Student: The target is a radical SAM protein from Roseobacter sp., with this sequence: MRNARHIKVTGSGDPFGSRHFRHILQQLTKTKSPARRIQLHTNGLLLNERAWNDLNLRDNVSSVWISIDAAEPETYSVLRRGGDFDTLVKNLRFLGNLNKRGDIDTLRLDFVVQQANYLQMPAFVDLARDVGADSVYFLRLRNWGHVPAEVFRNQDVCSPDHPEHDRLLTVLSDDRLISDAVELGSMSRLVSQVRQAGARR

The starting design is an 83-residue minibinder: DKELEEAYESAKQYGEQEILDDEDFLGLFIPEINEDTIIVYVINAEGEIVAEIYYDDSTKKSEILYKENDEADEYIDEVLKLL

Here is the predicted structure of the unmutated complex.
Amino acid sequence: MRNARHIKVTGSGDPFGSRHFRHILQQLTKTKSPARRIQLHTNGLLLNERAWNDLNLRDNVSSVWISIDAAEPETYSVLRRGGDFDTLVKNLRFLGNLNKRGDIDTLRLDFVVQQANYLQMPAFVDLARDVGADSVYFLRLRNWGHVPAEVFRNQDVCSPDHPEHDRLLTVLSDDRLISDAVELGSMSRLVSQVRQAGARR
Amino acid sequence: DKELEEAYESAKQYGEQEILDDEDFLGLFIPEINEDTIIVYVINAEGEIVAEIYYDDSTKKSEILYKENDEADEYIDEVLKLL
């Protein structure tokens, strides 16, 4: 019987608030394995020192990816409804200390770029550095059919037709976004275009 | 029912965003449904959903909602041990 060596576990909403999700993690941490194998992708709001210890995550987790989408409390509360930004930052500092000690291999902070938050992209890089994260991951908002097309168009600042698109391009020229710590998924083409235009000037 | 459609689309989104070269990989996407039930979406290294496993904690019963082919049986067996 072949067992997976690397297991990425994620969910929607607040997965650490689910007893089923916590049970699955506890079963995974009972396996006798000499290597860290669990990769967590979560919003981080319940991932504090108590949860870390209660779920026996020490020596079992290699990577932690935290979905945030903001660098300021007001924006965070709107985009992550019910989330407390002070609690988030406290948990990020805990995770960052784990990362500094080598208790995990990777701490990454995720940011879905949209109209409400794009001005904060450089500050988000600063936040990641301040809490001890290795990198930030920026990606473009996608419409999975969950909102009407008009609502999505107003949110999708990465579209060339969006009224704030030129302002986004100015934000993307910030030197903090050039850093090796900045990972670009669906944003990579747009950022490359901004860099090429700036280099020709 | 609407919640199940949203859960499936979220799992599909997760799989499409992950590009993996590691044959020792098991992706588990577990959406928040309700207190007593979960659906575990099993995702391979290519980002494809290869199994959907329903579990009702109130009855302790599981049901395989989808299996791509018999190669998914080993993944399903691993997940069932976690439930």
């Amino acid at each position: 019987m072949r067992n997976a060596r690397h297991i990425k576990v994620t969910g929607s909403g607040d997965p650490f608030g689910s007893r089923h999700f916590r049970h699955i993690l506890q079963q995974l941490t009972k396996t006798k394995s000499p290597a860290r194998r669990i990769q967590l992708h979560t919003n981080g709001l319940l991932l504090n020192e108590r949860a870390w210890n209660d779920l026996n995550l020490r020596d079992n987790v290699s990577s932690v990816w935290i979905s945030i989408d903001a660098a300021e409390p007001e924006t965070y509360s709107v985009l992550r409804r019910g989330g407390d930004f002070d609690t988030l930052v406290k948990n990020l500092r805990f995770l960052g200390n784990l990362n500094k000690r080598g208790d995990i291999d990777t701490l990454r902070l995720d940011f879905v770029v949209q109209q409400a938050n794009y001005l904060q992209m450089p500050a988000f890089v600063d936040l990641a550095r301040d809490v001890g994260a290795d990198s930030v991951y920026f990606l473009r908002l996608r419409n999975w059919g969950h909102v009407p097309a008009e609502v999505f168009r107003n949110q999708d600042v990465c579209s060339p037709d969006h009224p704030e698109h030129d302002r986004l391009l100015t934000v993307l020229s910030d030197d903090r976004l050039i850093s090796d710590a900045v990972e670009l998924g669906s944003m990579s083409r747009l950022v490359s275009q901004v860099r090429q235009a700036g280099a020709r000037r | 029912d609407k919640e199940l459609e949203e859960a499936y689309e979220s799992a599909k989104q997760y799989g499409e965003q992950e590009i993996l070269d590691d044959e020792d990989f098991l992706g588990l996407f577990i959406p928040e449904i309700n207190e007593d039930t979960i659906i575990v979406y099993v995702i391979n290294a290519e980002g494809e959903i290869v199994a959907e496993i329903y579990y009702d904690d109130s009855t302790k019963k599981s049901e395989i909602l989808y299996k791509e082919n018999d190669e998914a049986d080993e993944y399903i067996d691993e997940v069932l041990k976690l439930l």

Where do they meet?

Tutor: Every structure and binding outcome here is a prediction, with no experimental measurement behind it. The binder's first strand pairs with the target's strand from H6 to T10, backbone to backbone. Its first helix reaches target K8 and W144, its second lies against target I24, Q27 and L28, and its loop residues D36 and D57 form salt bridges with target R19.

Student: F25K, E78D and L82G together would impair recognition of the target. True?

Tutor: True, predicted recognition is greatly impaired. Binder F25, in the first strand, rests on target K8. In the second helix, E78 grazes target R2 and N3, while L82 nestles against target I24, Q27 and L28. The variant has no reliable bound arrangement. Glycine removes a hydrophobic side chain and may destabilize the helix, but the three effects cannot be separated.

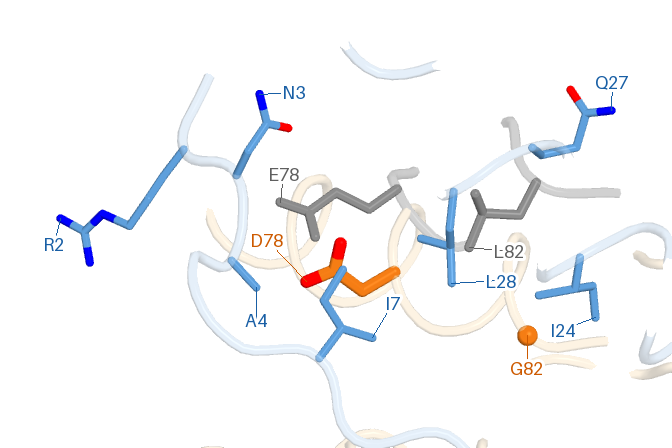
L82G and E78D are overlaid on the earlier pose near target R2, N3, I24, Q27 and L28, with old side chains gray, new ones orange and target residues blue. These views use one predicted model apiece and draw its polar contacts as dashes; the description keeps to bonds found in a majority of the models.

Student: In the model, does P31Q tighten or loosen the complex?

Tutor: It tightens the modelled complex. Binder P31, in the first strand, only brushes target G11 and S12. Glutamine hydrogen-bonds to S12, and binder I30 gains a backbone hydrogen bond with that same residue. Removing proline's constraint plausibly lets the strand pairing extend. This becomes the best design so far.

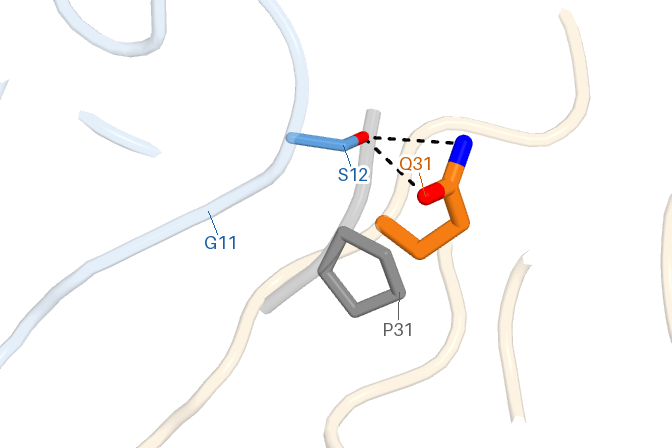
P31Q is shown beside target G11 and S12.

Student: Does adding G27Y, L28Q and I38S give the target a stronger partner?

Tutor: No, a much weaker one is predicted. In the binder's first strand, G27 skims target K8, while L28 contacts target I7 and pairs with the backbone of target K8 and T10. Binder I38, in the second strand, rests on target H20. No dependable placement emerges afterward. Crowding at position 27 and lost hydrophobic packing could both contribute.

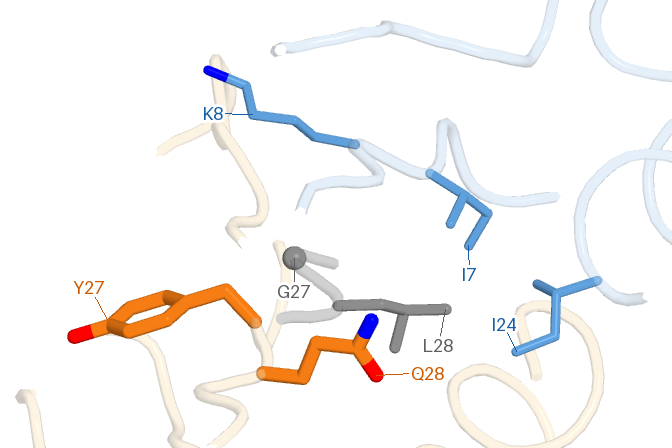
L28Q and G27Y are overlaid on the earlier pose near target I7, K8 and I24.

Student: What is the expected outcome of L28N, D36T and Y75D?

Tutor: Binding is expected to fall far below the best design so far. These replace the binder's leucine against target I7, its loop aspartate bridging to target R19, and its second-helix tyrosine against target R5. The new arrangement is too uncertain to describe, though trading two large packing groups for short polar ones may be costly.

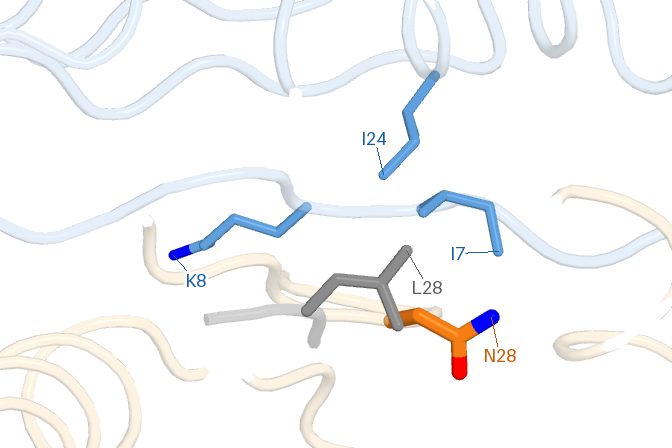
L28N is overlaid on the earlier pose near target I7, K8 and I24.

Student: Can I order E46K without worrying about losing binding?

Tutor: Going by the prediction, yes: binding should hold steady. Neither side chain at this loop position keeps contact with the target, which probably explains the tolerance. Binder E18 slips away from target H41 and from the like charge of target D110. The substitution is not kept.

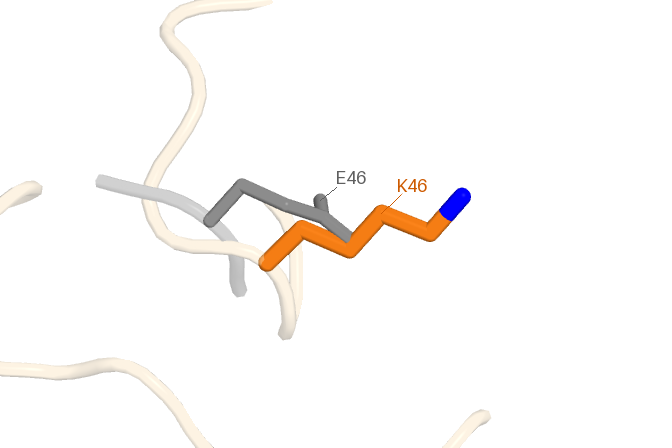
E46K is shown with no target residue near enough to draw.

Student: Would E78D alone hurt the binder's grip?

Tutor: No, predicted binding holds steady. In the best design so far, binder E78 forms salt bridges with target R5 and R37. The shorter aspartate keeps only the R5 bridge, suggesting that the other is dispensable. With no gain, E78 stays.

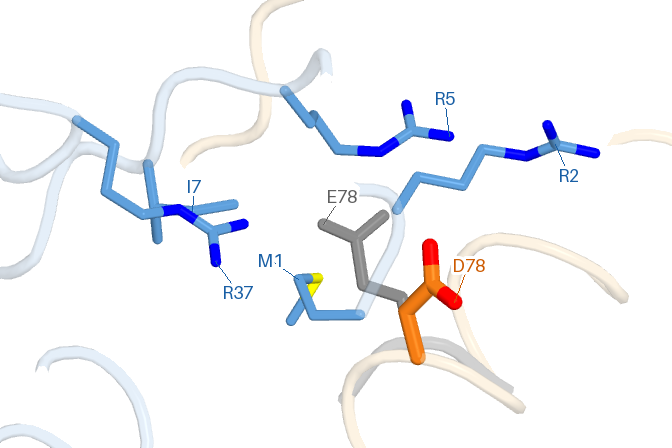
E78D is shown with target residues including R5 and R37.

Student: F29Y would impair recognition. True?

Tutor: Not true; predicted recognition stays about the same. Either ring at this first-strand position lies over target T10, G11 and S12, so the hydroxyl seems to add little. Binder E18 loses contact with target H41, and binder E78 with target R37, at no evident cost. F29 stays.

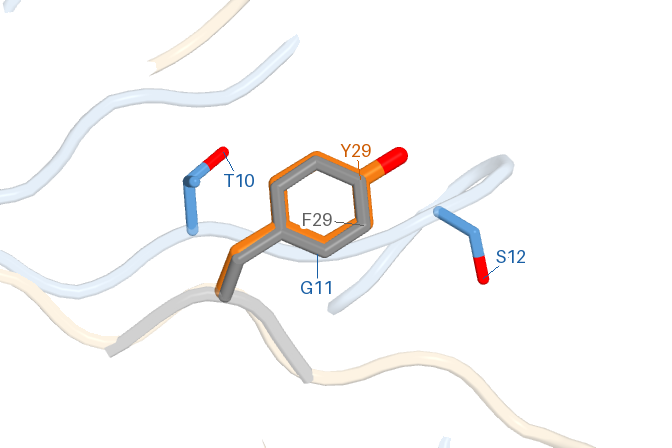
F29Y is shown beside target T10, G11 and S12.

Student: Do L28F, L82R and L83M tighten or loosen the complex?

Tutor: They loosen the modelled complex severely. Beforehand, binder L28 meets target I7, binder L82 sits against the target's helix, and the terminal L83 touches target I24 and makes a backbone hydrogen bond to target H23. Afterward, the binder cannot be placed reliably. Arginine seems ill suited to that largely hydrophobic patch, although either accompanying substitution could matter too.

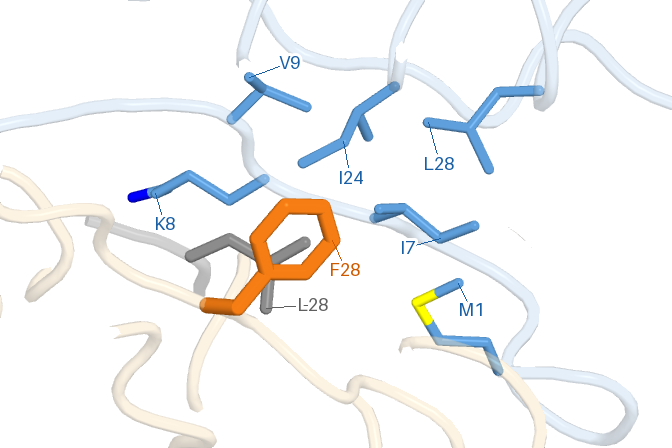
Binder L28F is shown with target residues including I7, V9, I24 and L28.

Student: Does E78R give the target a stronger partner?

Tutor: No, a weaker one, as computed. The salt bridges with target R5 and R37 give way to contact with target M1. The binder's first helix also changes its contacts: Q13 leaves target W144 and Y14 leaves target T10, while K2, E3 and E5 meet target H146, S12 and W144, respectively. Repulsion between the new arginine and the target's arginines is a plausible cause.

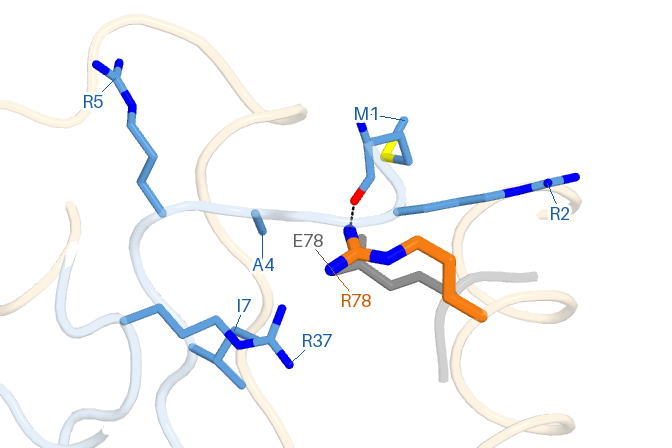
E78R is shown with target residues including M1, R5 and R37.

Student: What should I expect from Q17V, L28W and D57R?

Tutor: Expect a large loss of binding. Binder Q17, in the first helix, touches target L139, binder L28 touches target I7, and binder D57 bridges to target R19 while resting on H20. The variant yields no trustworthy arrangement. Tryptophan may crowd the paired strands and arginine may repel R19, but neither effect is isolated.

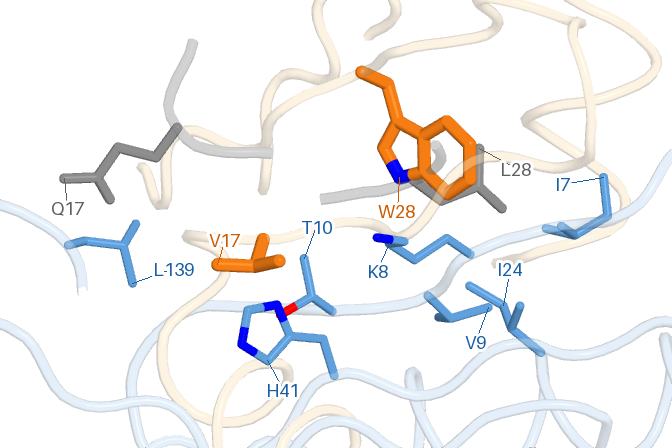
Q17V and L28W are overlaid on the earlier pose near target I7, K8, H41 and L139.

Student: Can I order D36L without losing binding?

Tutor: Yes, binding is predicted to hold. This loop position gives up its salt bridge with target R19, and leucine only grazes R19 and H20. Binder E18 also leaves target H41. The bridge appears expendable, perhaps because binder D57 still pairs with R19. D36 stays.

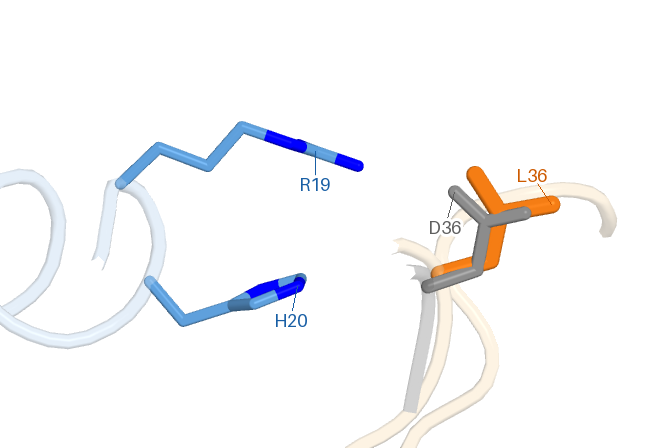
D36L is shown beside target R19 and H20.

Student: Would E9V, Y75W and E78Y hurt the binder's grip?

Tutor: No, the modelled grip is about the same. In the first helix, V9 settles against target W144, which E9 hardly reaches. Binder position 75 trades target R5 for R2 and A4. Binder Y78 replaces the salt bridges with hydrogen bonds to target N3 and R37 and packing against N3, A4 and I7. These contacts may offset the lost charge pairing, but bring no net gain, so none of the substitutions is kept.

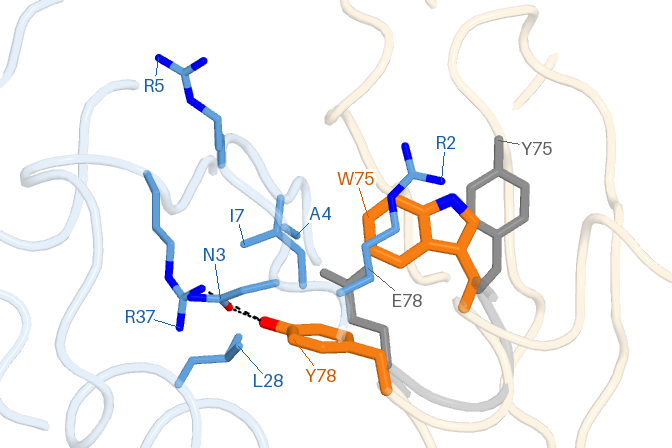
E78Y and Y75W are shown with target R2, N3, A4, R5, I7 and R37.

Student: D57K would impair recognition. True?

Tutor: True, and the predicted loss is large. Lysine still rests on target H20, but the salt bridge with target R19 disappears, and a new contact between binder L28 and target V9 does not compensate. Placing a positive charge beside R19 probably turns attraction into repulsion.

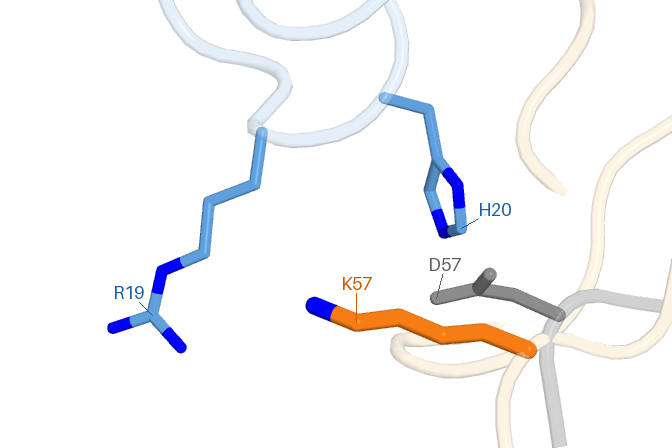
D57K is shown beside target R19 and H20.

Student: Does E9P tighten or loosen the complex?

Tutor: It tightens the modelled complex. Where glutamate only brushes target W144, proline lies against both W144 and H146, although binder Q13 loses its hydrogen bond to W144. Proline often disrupts helices, but its ring can sit well against aromatic side chains. Valine also reaches W144 in the earlier combination without a gain, so the H146 contact or a changed helix shape may matter. E9P joins P31Q in the best design so far.

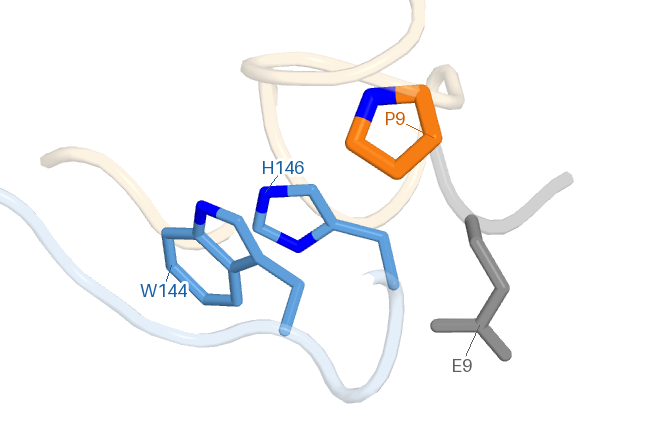
E9P is shown beside target W144 and H146, with the old binder overlaid on the new pose.

Student: Does D1S give the target a stronger partner?

Tutor: No, an equivalent one is predicted. Neither aspartate nor serine at the binder's N-terminus makes lasting contact with the target. D1 stays.

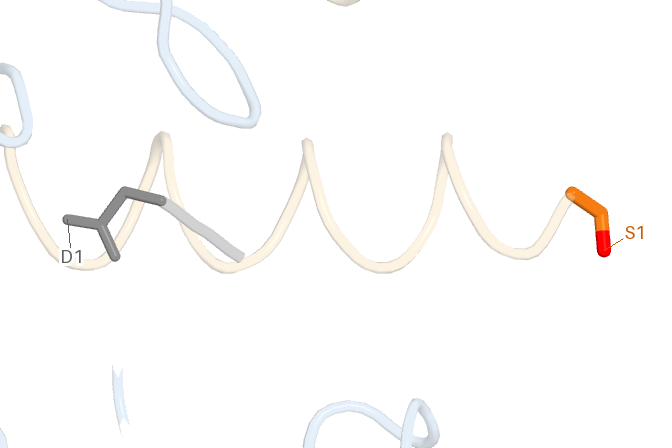
D1S is shown with the old binder overlaid on the new pose and no target residue near enough to draw.

Student: What is the expected outcome of A72E?

Tutor: Binding is expected to weaken. Neither residue at this second-helix position consistently touches the target, and binder D24 gains contact with target R5. The contacts do not explain the loss.

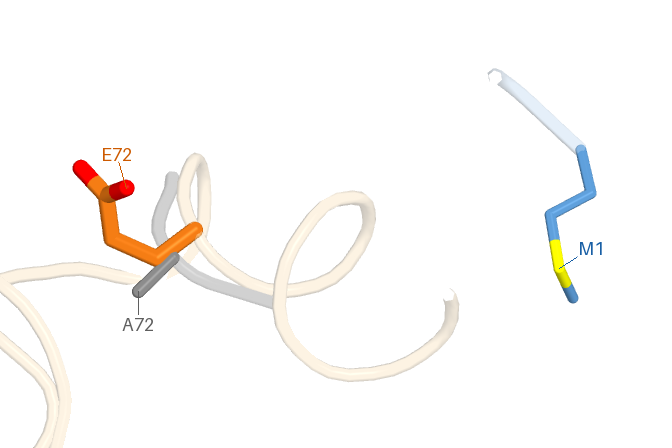
A72E is shown with target M1.

Student: Can I order I19G, E23K and E35P together without losing binding?

Tutor: Yes, predicted binding improves greatly, and all three loop substitutions are kept. Binder position 19 has no lasting target contact before or after. K23 newly grazes target R2 and A4, and P35 preserves the backbone hydrogen bonds to target R19 and H20. The whole binder shifts: its K2 meets target H146, its E6 meets target W144, and its S10 hydrogen-bonds to target K8, while its L28 leaves target I7. Altered loop flexibility may allow this repositioning, but no single substitution can take the credit.

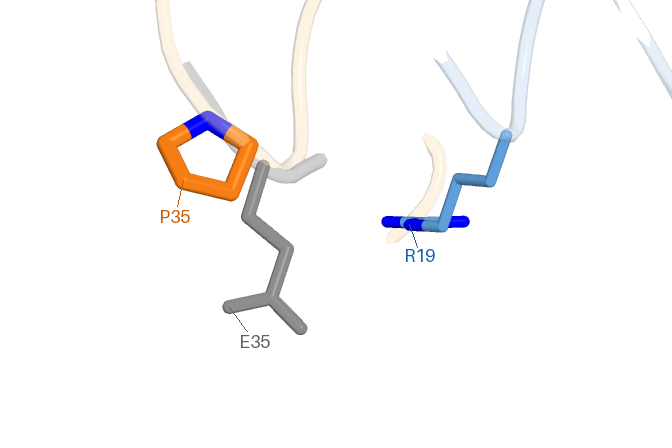
E35P is shown beside target R19.

Student: Which design is best overall?

Tutor: The one carrying E9P, I19G, E23K, P31Q and E35P. Its interface is confidently modelled, and its predicted binding is far better than the start's. Its sequence is: DKELEEAYPSAKQYGEQEGLDDKDFLGLFIQEINPDTIIVYVINAEGEIVAEIYYDDSTKKSEILYKENDEADEYIDEVLKLL

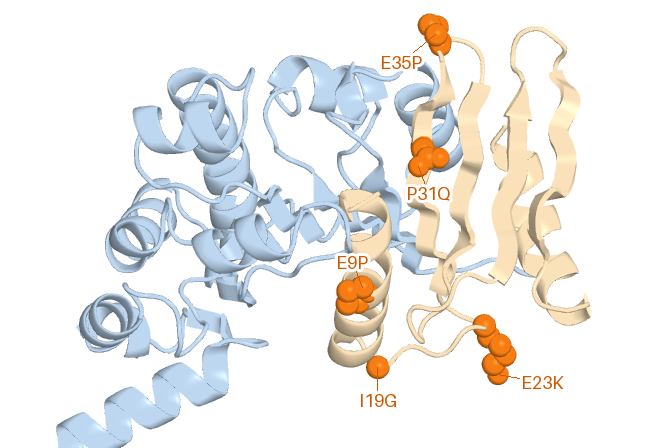
The whole final complex is shown with the target pale blue, the binder pale orange and side chains that differ from the start as orange spheres.

Student: What does this target want from a binder?

Tutor: The predictions favor backbone pairing from binder D24, L26, L28 and I30 along target R5 to S12, with glutamine over proline at binder position 31. At 29, phenylalanine and tyrosine both serve. They favor an acidic side chain at binder 57 facing target R19, whereas the one at 36 is optional. Hydrophobic binder residues I30, L82 and L83 cover the patch around target I24.

They also favor a first helix lying against target W144 and H146, proline at binder 9, and the three loop substitutions as a set. Binder 78 accepts either acid, or tyrosine in the combination tried.

Avoid positive charge at binder 57 and 78, and glutamate at 72. Keeping binder L28 and L82 is prudent: every variant replacing either is predicted to bind far worse, though each also carries other substitutions.